# Reviewing a nanobody interface with a DUF7710 protein

The target is a DUF7710 domain-containing protein from Bacteroidota, or possibly one domain of it: MTEVWVFHGAGGRFTSGVFSTQAQAEVFINRYRLTGILTKYPVDSSAYDWAIQEKLFTPTKPAHYEAGFIQRFTTASQEHYHYDPDDLG

The starting binder is a nanobody of 120 residues: QVQLQESGGGLVQAGGSLRLSCAASGSIDEDYLLGWYRQAPGKQRELVAHSTYQGNTKYADSVKGRFTISRDNAKNTVYLQMNSLKPEDTAVYYCNAFDQAGGLFGGFYWGQGTQVTVSS

Structure prediction before any mutation:
């Protein structure tokens, strides 16, 4: 398994589900008509390392190499989908 | 805090072109992605394109070759040049800023949206 799908529900501080496929995640999301973001994550790679490897983030200053920055780093460059049941009409 | 103001939407015939602009203000720095999402009625909001401060770009597969994102860091402004427009491009287009350094409390900032309608 080289990637997983992670659902972060609106208003939640932690992720609320991890799924092997987008289809499995959508069963959960649609069953309860949830609002949030579903994002594909590489396994065994941080968002920071992944973004640098994919040339979607370039460290340019000392702060970018510090633990505080790295541990907080997230990106919208990973494949992701926004869910809102009100948008489905 | 980040504020986003879109302009440039409208009605255009299929095959035509349109250019969207978005001025970003507030606490924007080099760690922000600036870009565009779109949402058609009854569909999920989807990424169209975004640009890093350094000019790295990502596009949705459905718009590659037709849309070009550009970013003017001096003006904190992002542009979307949309060429060869199709009826399926009809949607509300949202300017977006994403703070890659924001952690759990940061994330997406949205504009109010601008309507793009492509007639056949």
């Amino acid at each position: 398994m080289t990637e997983v799908w992670v659902f972060h529900g609106a208003g939640g501080r932690f992720t609320s589900g991890v799924f092997s496929t987008q289809a499995q995640a959508e069963v959960f999301i649609n069953r309860y008509r949830l609002t949030g973001i579903l994002t594909k994550y590489p396994v065994d790679s941080s968002a920071y390392d992944w973004a640098i490897q994919e040339k979607l983030f370039t460290p340019t200053k000392p702060a970018h190499y510090e633990a505080g920055f790295i541990q907080r780093f997230t990106t919208a460059s990973q494949e992701h989908y926004h869910y809102d049941p009100d948008d489905l009409g | 805090q980040v504020q986003l103001q879109e302009s440039g939407g409208g009605l255009v015939q299929a095959g035509g072109s349109l250019r969207l602009s978005c001025a970003a203000s507030g606490s924007i720095d080099e760690d922000y992605l600036l870009g565009w999402y779109r949402q058609a009625p009854g569909k999920q909001r989807e990424l169209v394109a975004h640009s890093t401060y350094q000019g790295n770009t990502k596009y949705a597969d459905s718009v590659k070759g037709r849309f070009t994102i550009s970013r003017d860091n001096a003006k904190n402004t992002v542009y979307l040049q949309m060429n060869s427009l199709k009826p399926e491009d009809t949607a509300v287009y949202y300017c977006n800023a994403f703070d890659q350094a924001g952690g759990l409390f940061g994330g997406f900032y949205w504009g109010q949206g601008t309507q793009v309608t492509v007639s056949s």

Numbering runs sequentially along each chain and follows no antibody scheme. The site centers on a target loop, F73 to S77, which meets the binder's CDR3 along with L33 of CDR1 and H50 and K58 of CDR2. To one side, CDR1 and CDR2 reach target K55, T58, K61, H64 and F69. To the other, the nanobody framework lies against target H80, H82, Y83 and D87.

All structures and binding effects here are computed rather than measured, and they may be mistaken. Each step mutates the template, meaning the best design so far, and is judged against it.

## The central loop and its flanks

Step 1 changes F to L at position 108 in CDR3, where the phenylalanine lies against target I37, A76 and H82. Predicted affinity is lower, and the template is kept. The leucine finds no lasting partner, and elsewhere the binder loses a salt bridge to target K61 and a backbone hydrogen bond to target T74, though it gains one to target H82. The smaller side chain probably cannot span the surface that the ring covers.

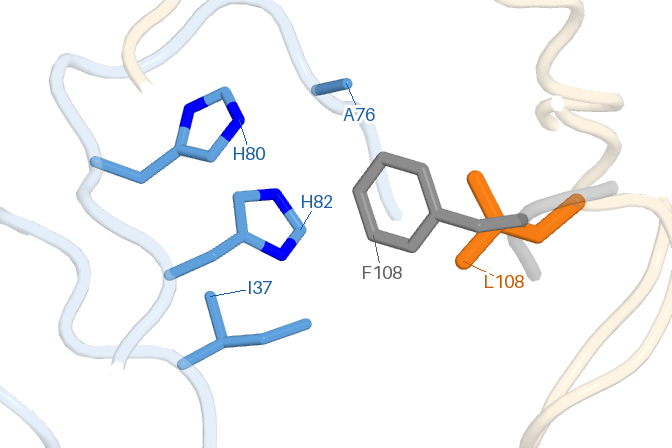
F to L at binder position 108 beside target I37, A76, H80 and H82, with the old side chain gray, the new one orange and target residues blue. Only one of the repeated predictions is pictured each time, with dashes for its possible hydrogen bonds; a bond that most other predictions lack is treated as absent in the text.

Step 2 turns to CDR1 with L to Y at position 33, a residue that rests on target A76. The mutation is expected to hurt and is dropped. The tyrosine touches target T75 and A76 and forms hydrogen bonds with T75 and S77, but binder Q100 loses its own bond to T75 and binder Q39 leaves target D87. The larger ring may win its bonds at the expense of existing ones.

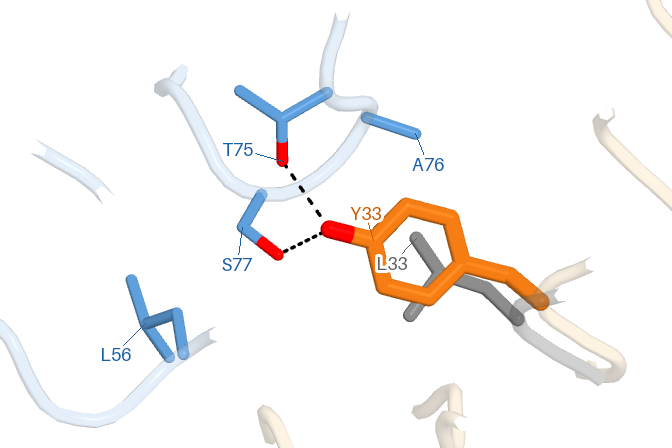
L to Y at binder position 33, with target L56, T75, A76 and S77.

Step 3 combines E to M at position 30 with L to S at position 104. The glutamate forms a salt bridge with target K61, while the leucine only grazes target R13. Predicted binding is essentially unchanged, so the template stays. The methionine lies along target K61 and H64, and the serine has no stable contact. New packing may offset the lost charge pair, although the two mutations cannot be assessed separately.

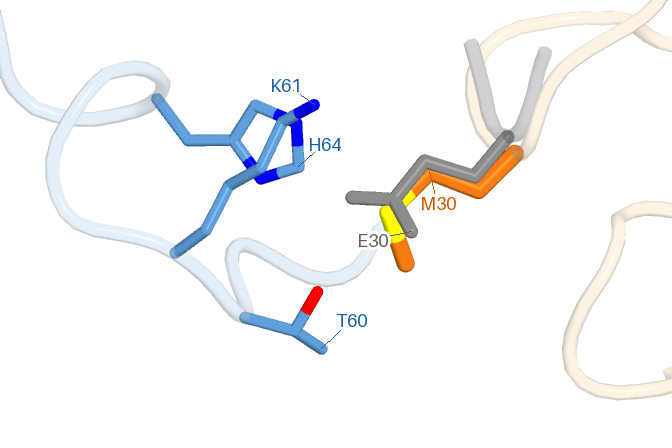
E to M at binder position 30, with target T60, K61 and H64.

Step 4 pairs D to W at position 31 with G to M at position 103. The aspartate hydrogen-bonds to target H64 and touches F69, and the glycine brushes target R72 and T74. This design is predicted to bind far more weakly and is discarded. Its placement on the target is too uncertain for contacts to be read. Added bulk at either position could be responsible, as could the loss of the aspartate's bond.

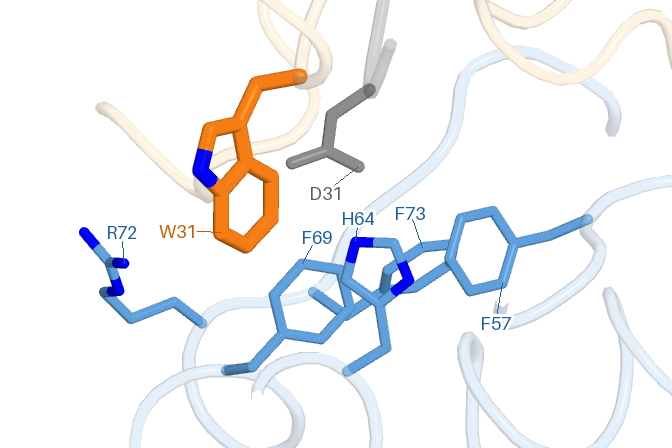
D to W at binder position 31, with target F57, H64, F69, R72 and F73.

In step 5 the mutation is F to H at position 98, whose ring covers target T74, T75 and A76. It is predicted to be harmful, and the phenylalanine stays. Histidine touches the same residues and adds hydrogen bonds to the backbone and side chain of target T74. A polar ring must shed water to enter an interface, and these bonds may not repay that cost.

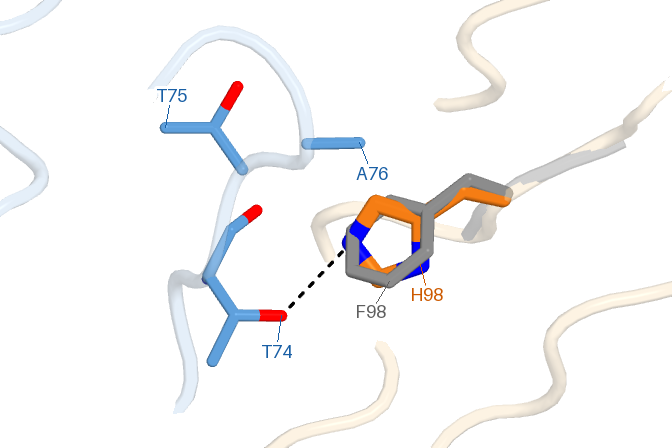
F to H at binder position 98, with target T74, T75 and A76.

## Around target R72, A76 and K61

Step 6 makes G to Q at position 102, a CDR3 residue in glancing contact with target R72. The change is predicted to be harmless but brings no gain, and it is not adopted. Glutamine also only skims R72. Binder A101 loses its backbone hydrogen bond to that arginine while packing appears at target H8 and L88, so small effects may cancel.

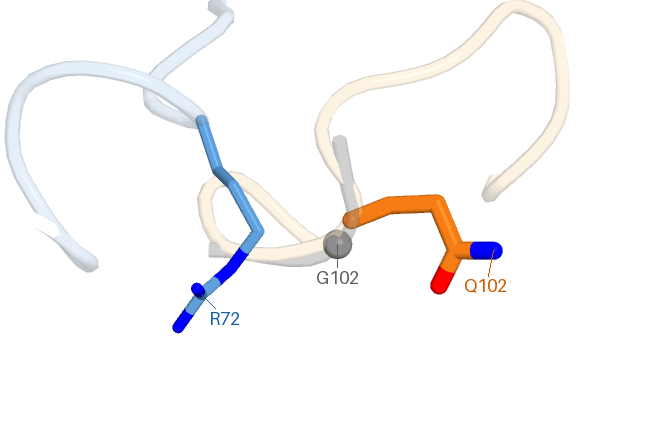
G to Q at binder position 102, with target R72.

Step 7 replaces the same glycine at the edge of target R72, this time G to R at position 102. Predicted affinity is higher, and R102 enters the template. The new arginine hardly touches the target. Elsewhere, binder Q44 gains a hydrogen bond to the backbone of target D84, and some framework packing at target H80 and D87 is lost. These contacts do not clearly explain the gain. Since glutamine makes no difference here, a longer-range effect of the positive charge is one possibility.

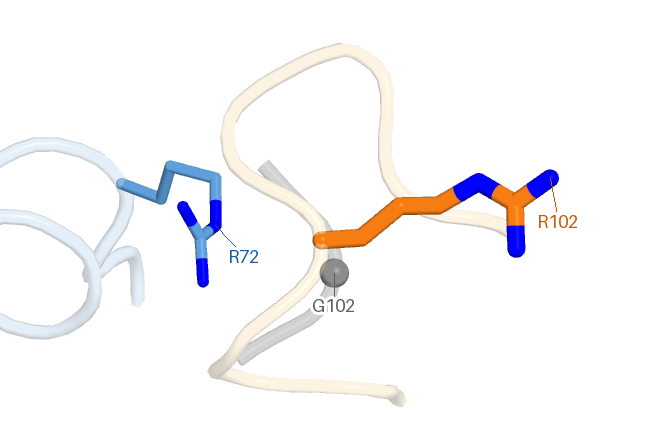
G to R at binder position 102, with target R72.

Step 8 revisits the leucine over target A76 with L to T at position 33. Predicted binding is reduced, and the leucine is retained. Threonine makes no persistent contact, and binder Q100 no longer packs against target T75. Taken with the tyrosine result, this suggests that the spot suits a nonpolar side chain long enough to reach A76 without disturbing its neighbors.

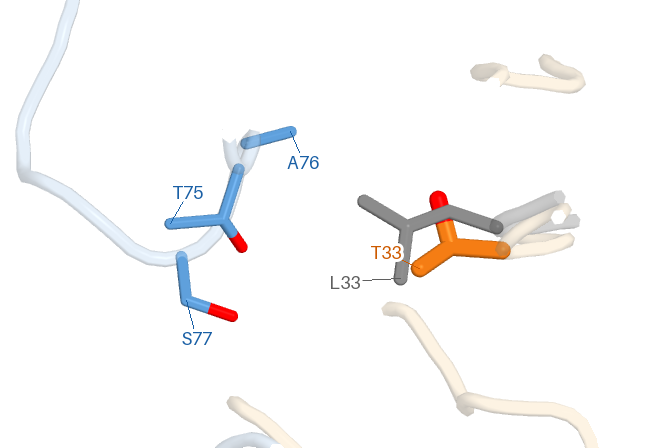
L to T at binder position 33, with target T75, A76 and S77.

Step 9 is E to D at position 30, where the glutamate both lies against target K61 and pairs with its charge. The design is predicted to bind more tightly, so D30 is carried forward with R102. Aspartate keeps the salt bridge without the packing. Being shorter, it may give up less freedom of movement to hold the same lysine.

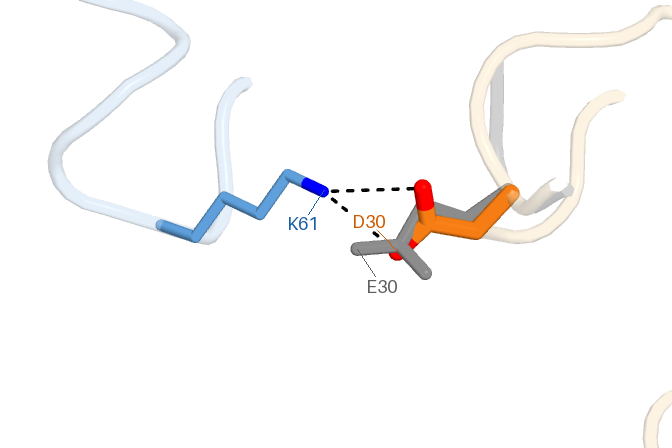
E to D at binder position 30, with target K61.

## CDR3 and CDR2, from target I37 to L56

Step 10 joins N to K at position 56 with F to W at position 108. The asparagine lies along target K55, L56 and F57, with hydrogen bonds to the backbone of K55 and T58 and to the T58 side chain. The phenylalanine covers target I37, A76 and H82. Together the mutations are expected to hurt, and neither is kept. The lysine still touches target K55 and L56 but makes none of the hydrogen bonds, while the tryptophan keeps the old contacts and adds target H80. The lost bonds are a plausible cause, though the larger ring may also contribute.

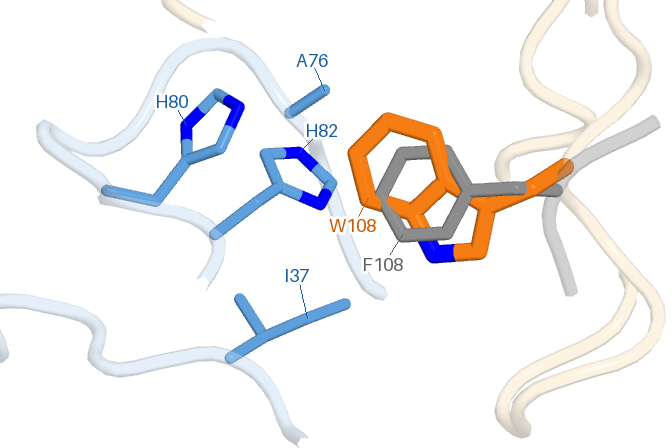
F to W at binder position 108, with target I37, A76, H80 and H82.

Step 11 introduces G to Y at position 106, where the glycine has no regular contact with the target. Predicted affinity is much lower, and the template stands. The tyrosine finds no partner either, and the binder loses contacts with target F69, D84 and L88. Glycine permits backbone shapes that other residues resist, so the replacement may reshape CDR3 and shift the whole binder.

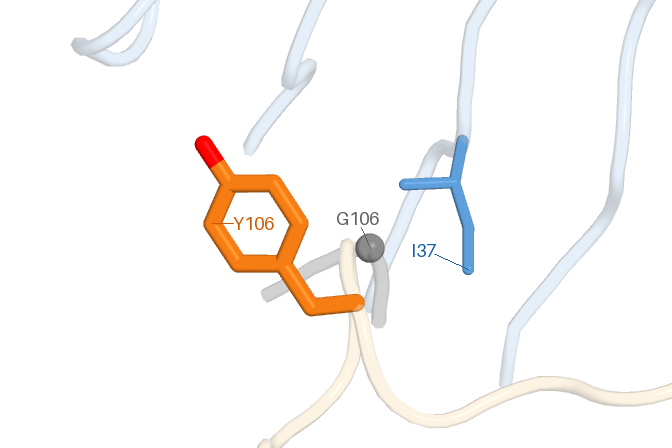
G to Y at binder position 106, with target I37.

Step 12 makes D to L at position 99 and F to Y at position 108. The aspartate only just reaches target T74, and the phenylalanine sits on target I37, A76 and H82. Predicted binding is sharply reduced, and both mutations are dropped. The leucine remains marginal, the tyrosine misses target A76, and binder Q100 loses its backbone-to-backbone hydrogen bond with target T74. Either mutation could be unseating CDR3 from the central loop.

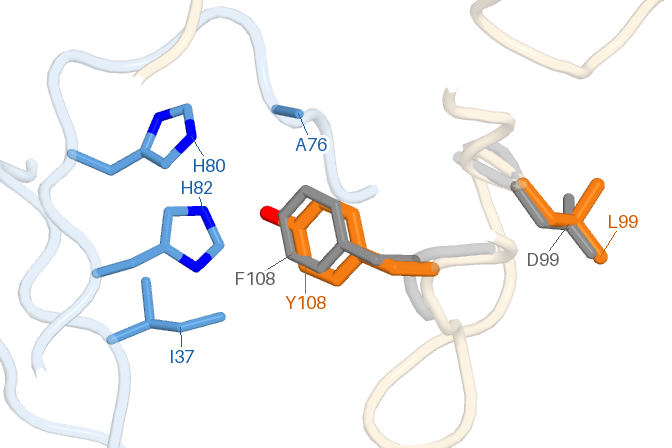
F to Y at binder position 108 and D to L at position 99, with target I37, A76, H80 and H82.

Step 13 changes Q to I at position 100. The glutamine runs along target F73, T74 and T75, bonding backbone to backbone with T74 and through its side chain to T75. The mutation is predicted to be harmful and is not kept. Isoleucine settles among target F57, F69 and F73, but the hydrogen bonds disappear and binder L33 comes off target A76. Contact with this aromatic cluster apparently cannot replace the polar anchor on the loop.

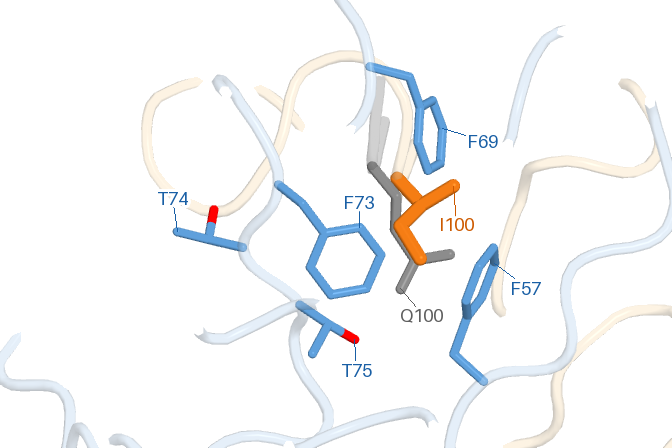
Q to I at binder position 100, with target F57, F69, F73, T74 and T75.

Step 14 is F to I at position 105, which in this template leans on target I37. The variant is predicted to bind more weakly, so the phenylalanine remains. Isoleucine touches target H8 instead, and the other contacts hold. That exchange explains little, though a flat ring may cover this surface better than a branched chain.

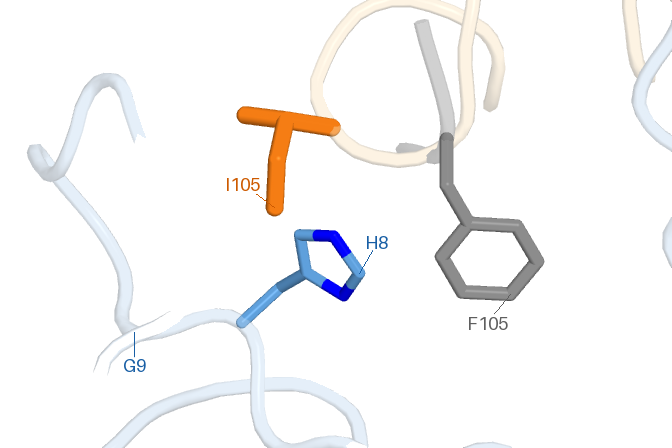
F to I at binder position 105, with the old binder laid onto the new pose beside target H8 and G9.

Step 15 moves to CDR2 with T to W at position 52, where the threonine makes only slight contact with target L56. Predicted affinity is far lower, and the mutation is set aside. The tryptophan meets target L56, F57 and F73 and hydrogen-bonds to the L56 backbone. However, binder D31 leaves target F69, and binder Q44 leaves target D84 and L88. The bulky ring may tilt the binder, in which case its local gains come at a cost across the interface.

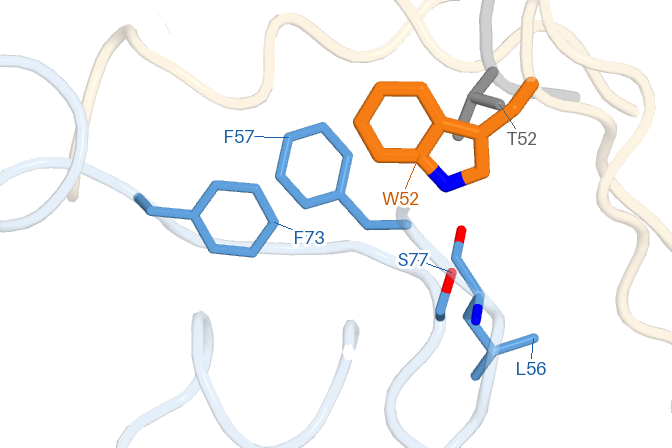
T to W at binder position 52, with target L56, F57, F73 and S77.

## Target F69, A76 and the strand at H8

Step 16 combines A to Q at position 101 with F to L at position 108. The alanine touches target F69 and bonds through its backbone to R72, while the phenylalanine contacts target I37, A76 and H82. Predicted binding is improved, and both mutations join the template. The glutamine lies against target F69 and R72, hydrogen-bonding to the backbone of the first and the side chain of the second. The leucine merely grazes target I37. Because L108 alone is predicted to hurt in step 1, the glutamine is the likelier source of the gain, but it is not tested alone and the template has since changed.

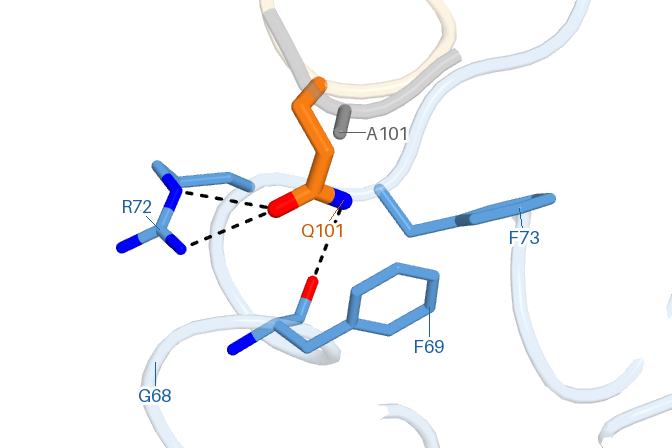
A to Q at binder position 101, with target G68, F69, R72 and F73.

Step 17 makes L to V at position 33, where the leucine still rests on target A76. The mutation is expected to hurt badly and is rejected. No reliable arrangement of the complex emerges, so there are no contacts to interpret. Valine is nonpolar but, like threonine, short and branched next to the backbone, which suggests that leucine's reach and shape matter as well as its hydrophobicity.

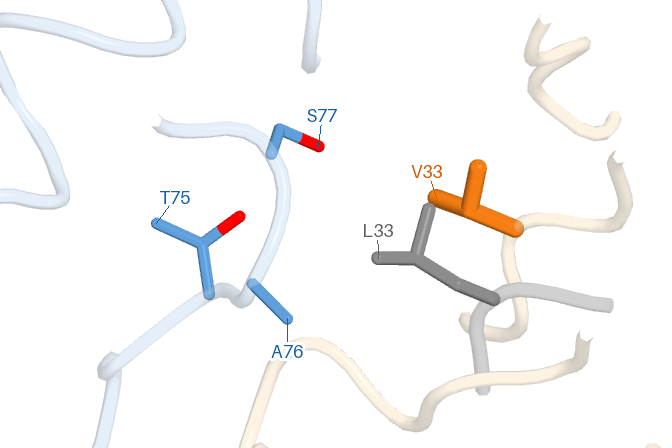
L to V at binder position 33, with target T75, A76 and S77.

Step 18 changes L to K at position 104, which now lies across target H8 and I37. Predicted binding is reduced, and the template is unchanged. The lysine keeps H8 but loses I37, and binder Q101 stops packing against target R72. A charged side chain is probably a poor cover for this partly nonpolar patch.

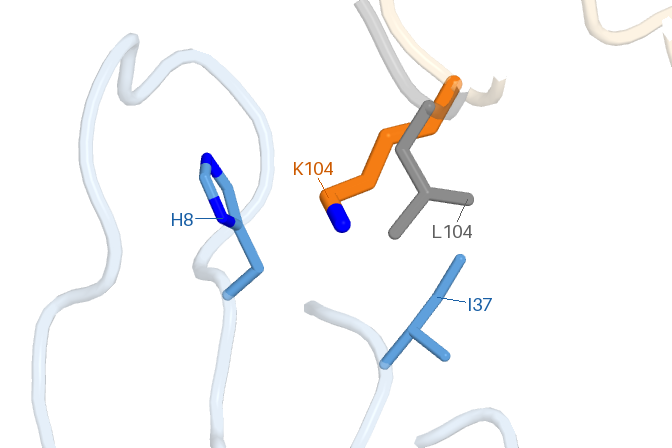
L to K at binder position 104, with target H8 and I37.

## The interface as a whole

The best design is the template from step 16, which is predicted to bind far more tightly than the start and has a confidently modelled interface. It carries E to D at position 30, A to Q at position 101, G to R at position 102 and F to L at position 108.

Its sequence is: QVQLQESGGGLVQAGGSLRLSCAASGSIDDDYLLGWYRQAPGKQRELVAHSTYQGNTKYADSVKGRFTISRDNAKNTVYLQMNSLKPEDTAVYYCNAFDQQRGLFGGLYWGQGTQVTVSS

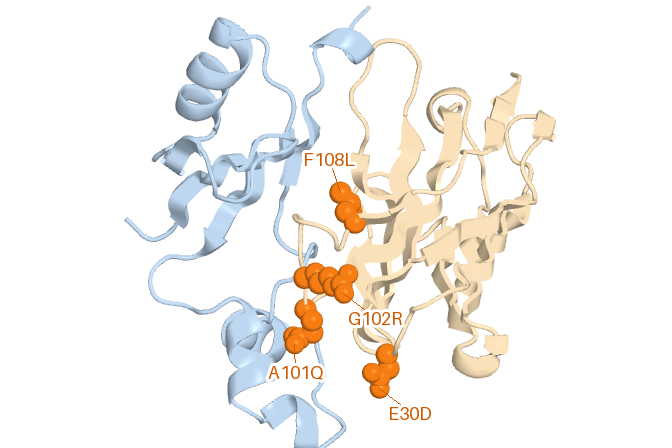
The whole final complex, with the target pale blue, the binder pale orange and the side chains that differ from the start shown as orange spheres.

At the target's central loop, the predictions favor binder L33 and F98 for nonpolar packing and binder Q100 for hydrogen bonds to target T74 and T75. On the flanks they favor a short acid at binder position 30 opposite target K61, leucine at 104 over target H8 and I37, and phenylalanine at 105. They also prefer arginine at binder position 102 and glycine at 106, although neither makes much direct contact.

The amides of binder N56 and Q101 appear well suited to exposed target backbone, but that evidence comes from paired mutations. Binder position 108 is unsettled: phenylalanine is favored in the direct comparison, yet the best design has leucine. Framework residues Y37, Q39, Q44, L47 and W110 cover the target from H80 to L88 and remain untested.

The predictions argue against shortening or enlarging binder L33, putting bulky rings at positions 52 or 106, making positions 98 or 104 polar, and trading the bonds of Q100 for hydrophobic contact. They favor mutations that leave the binder seated on the central loop over those that add local contacts while loosening others.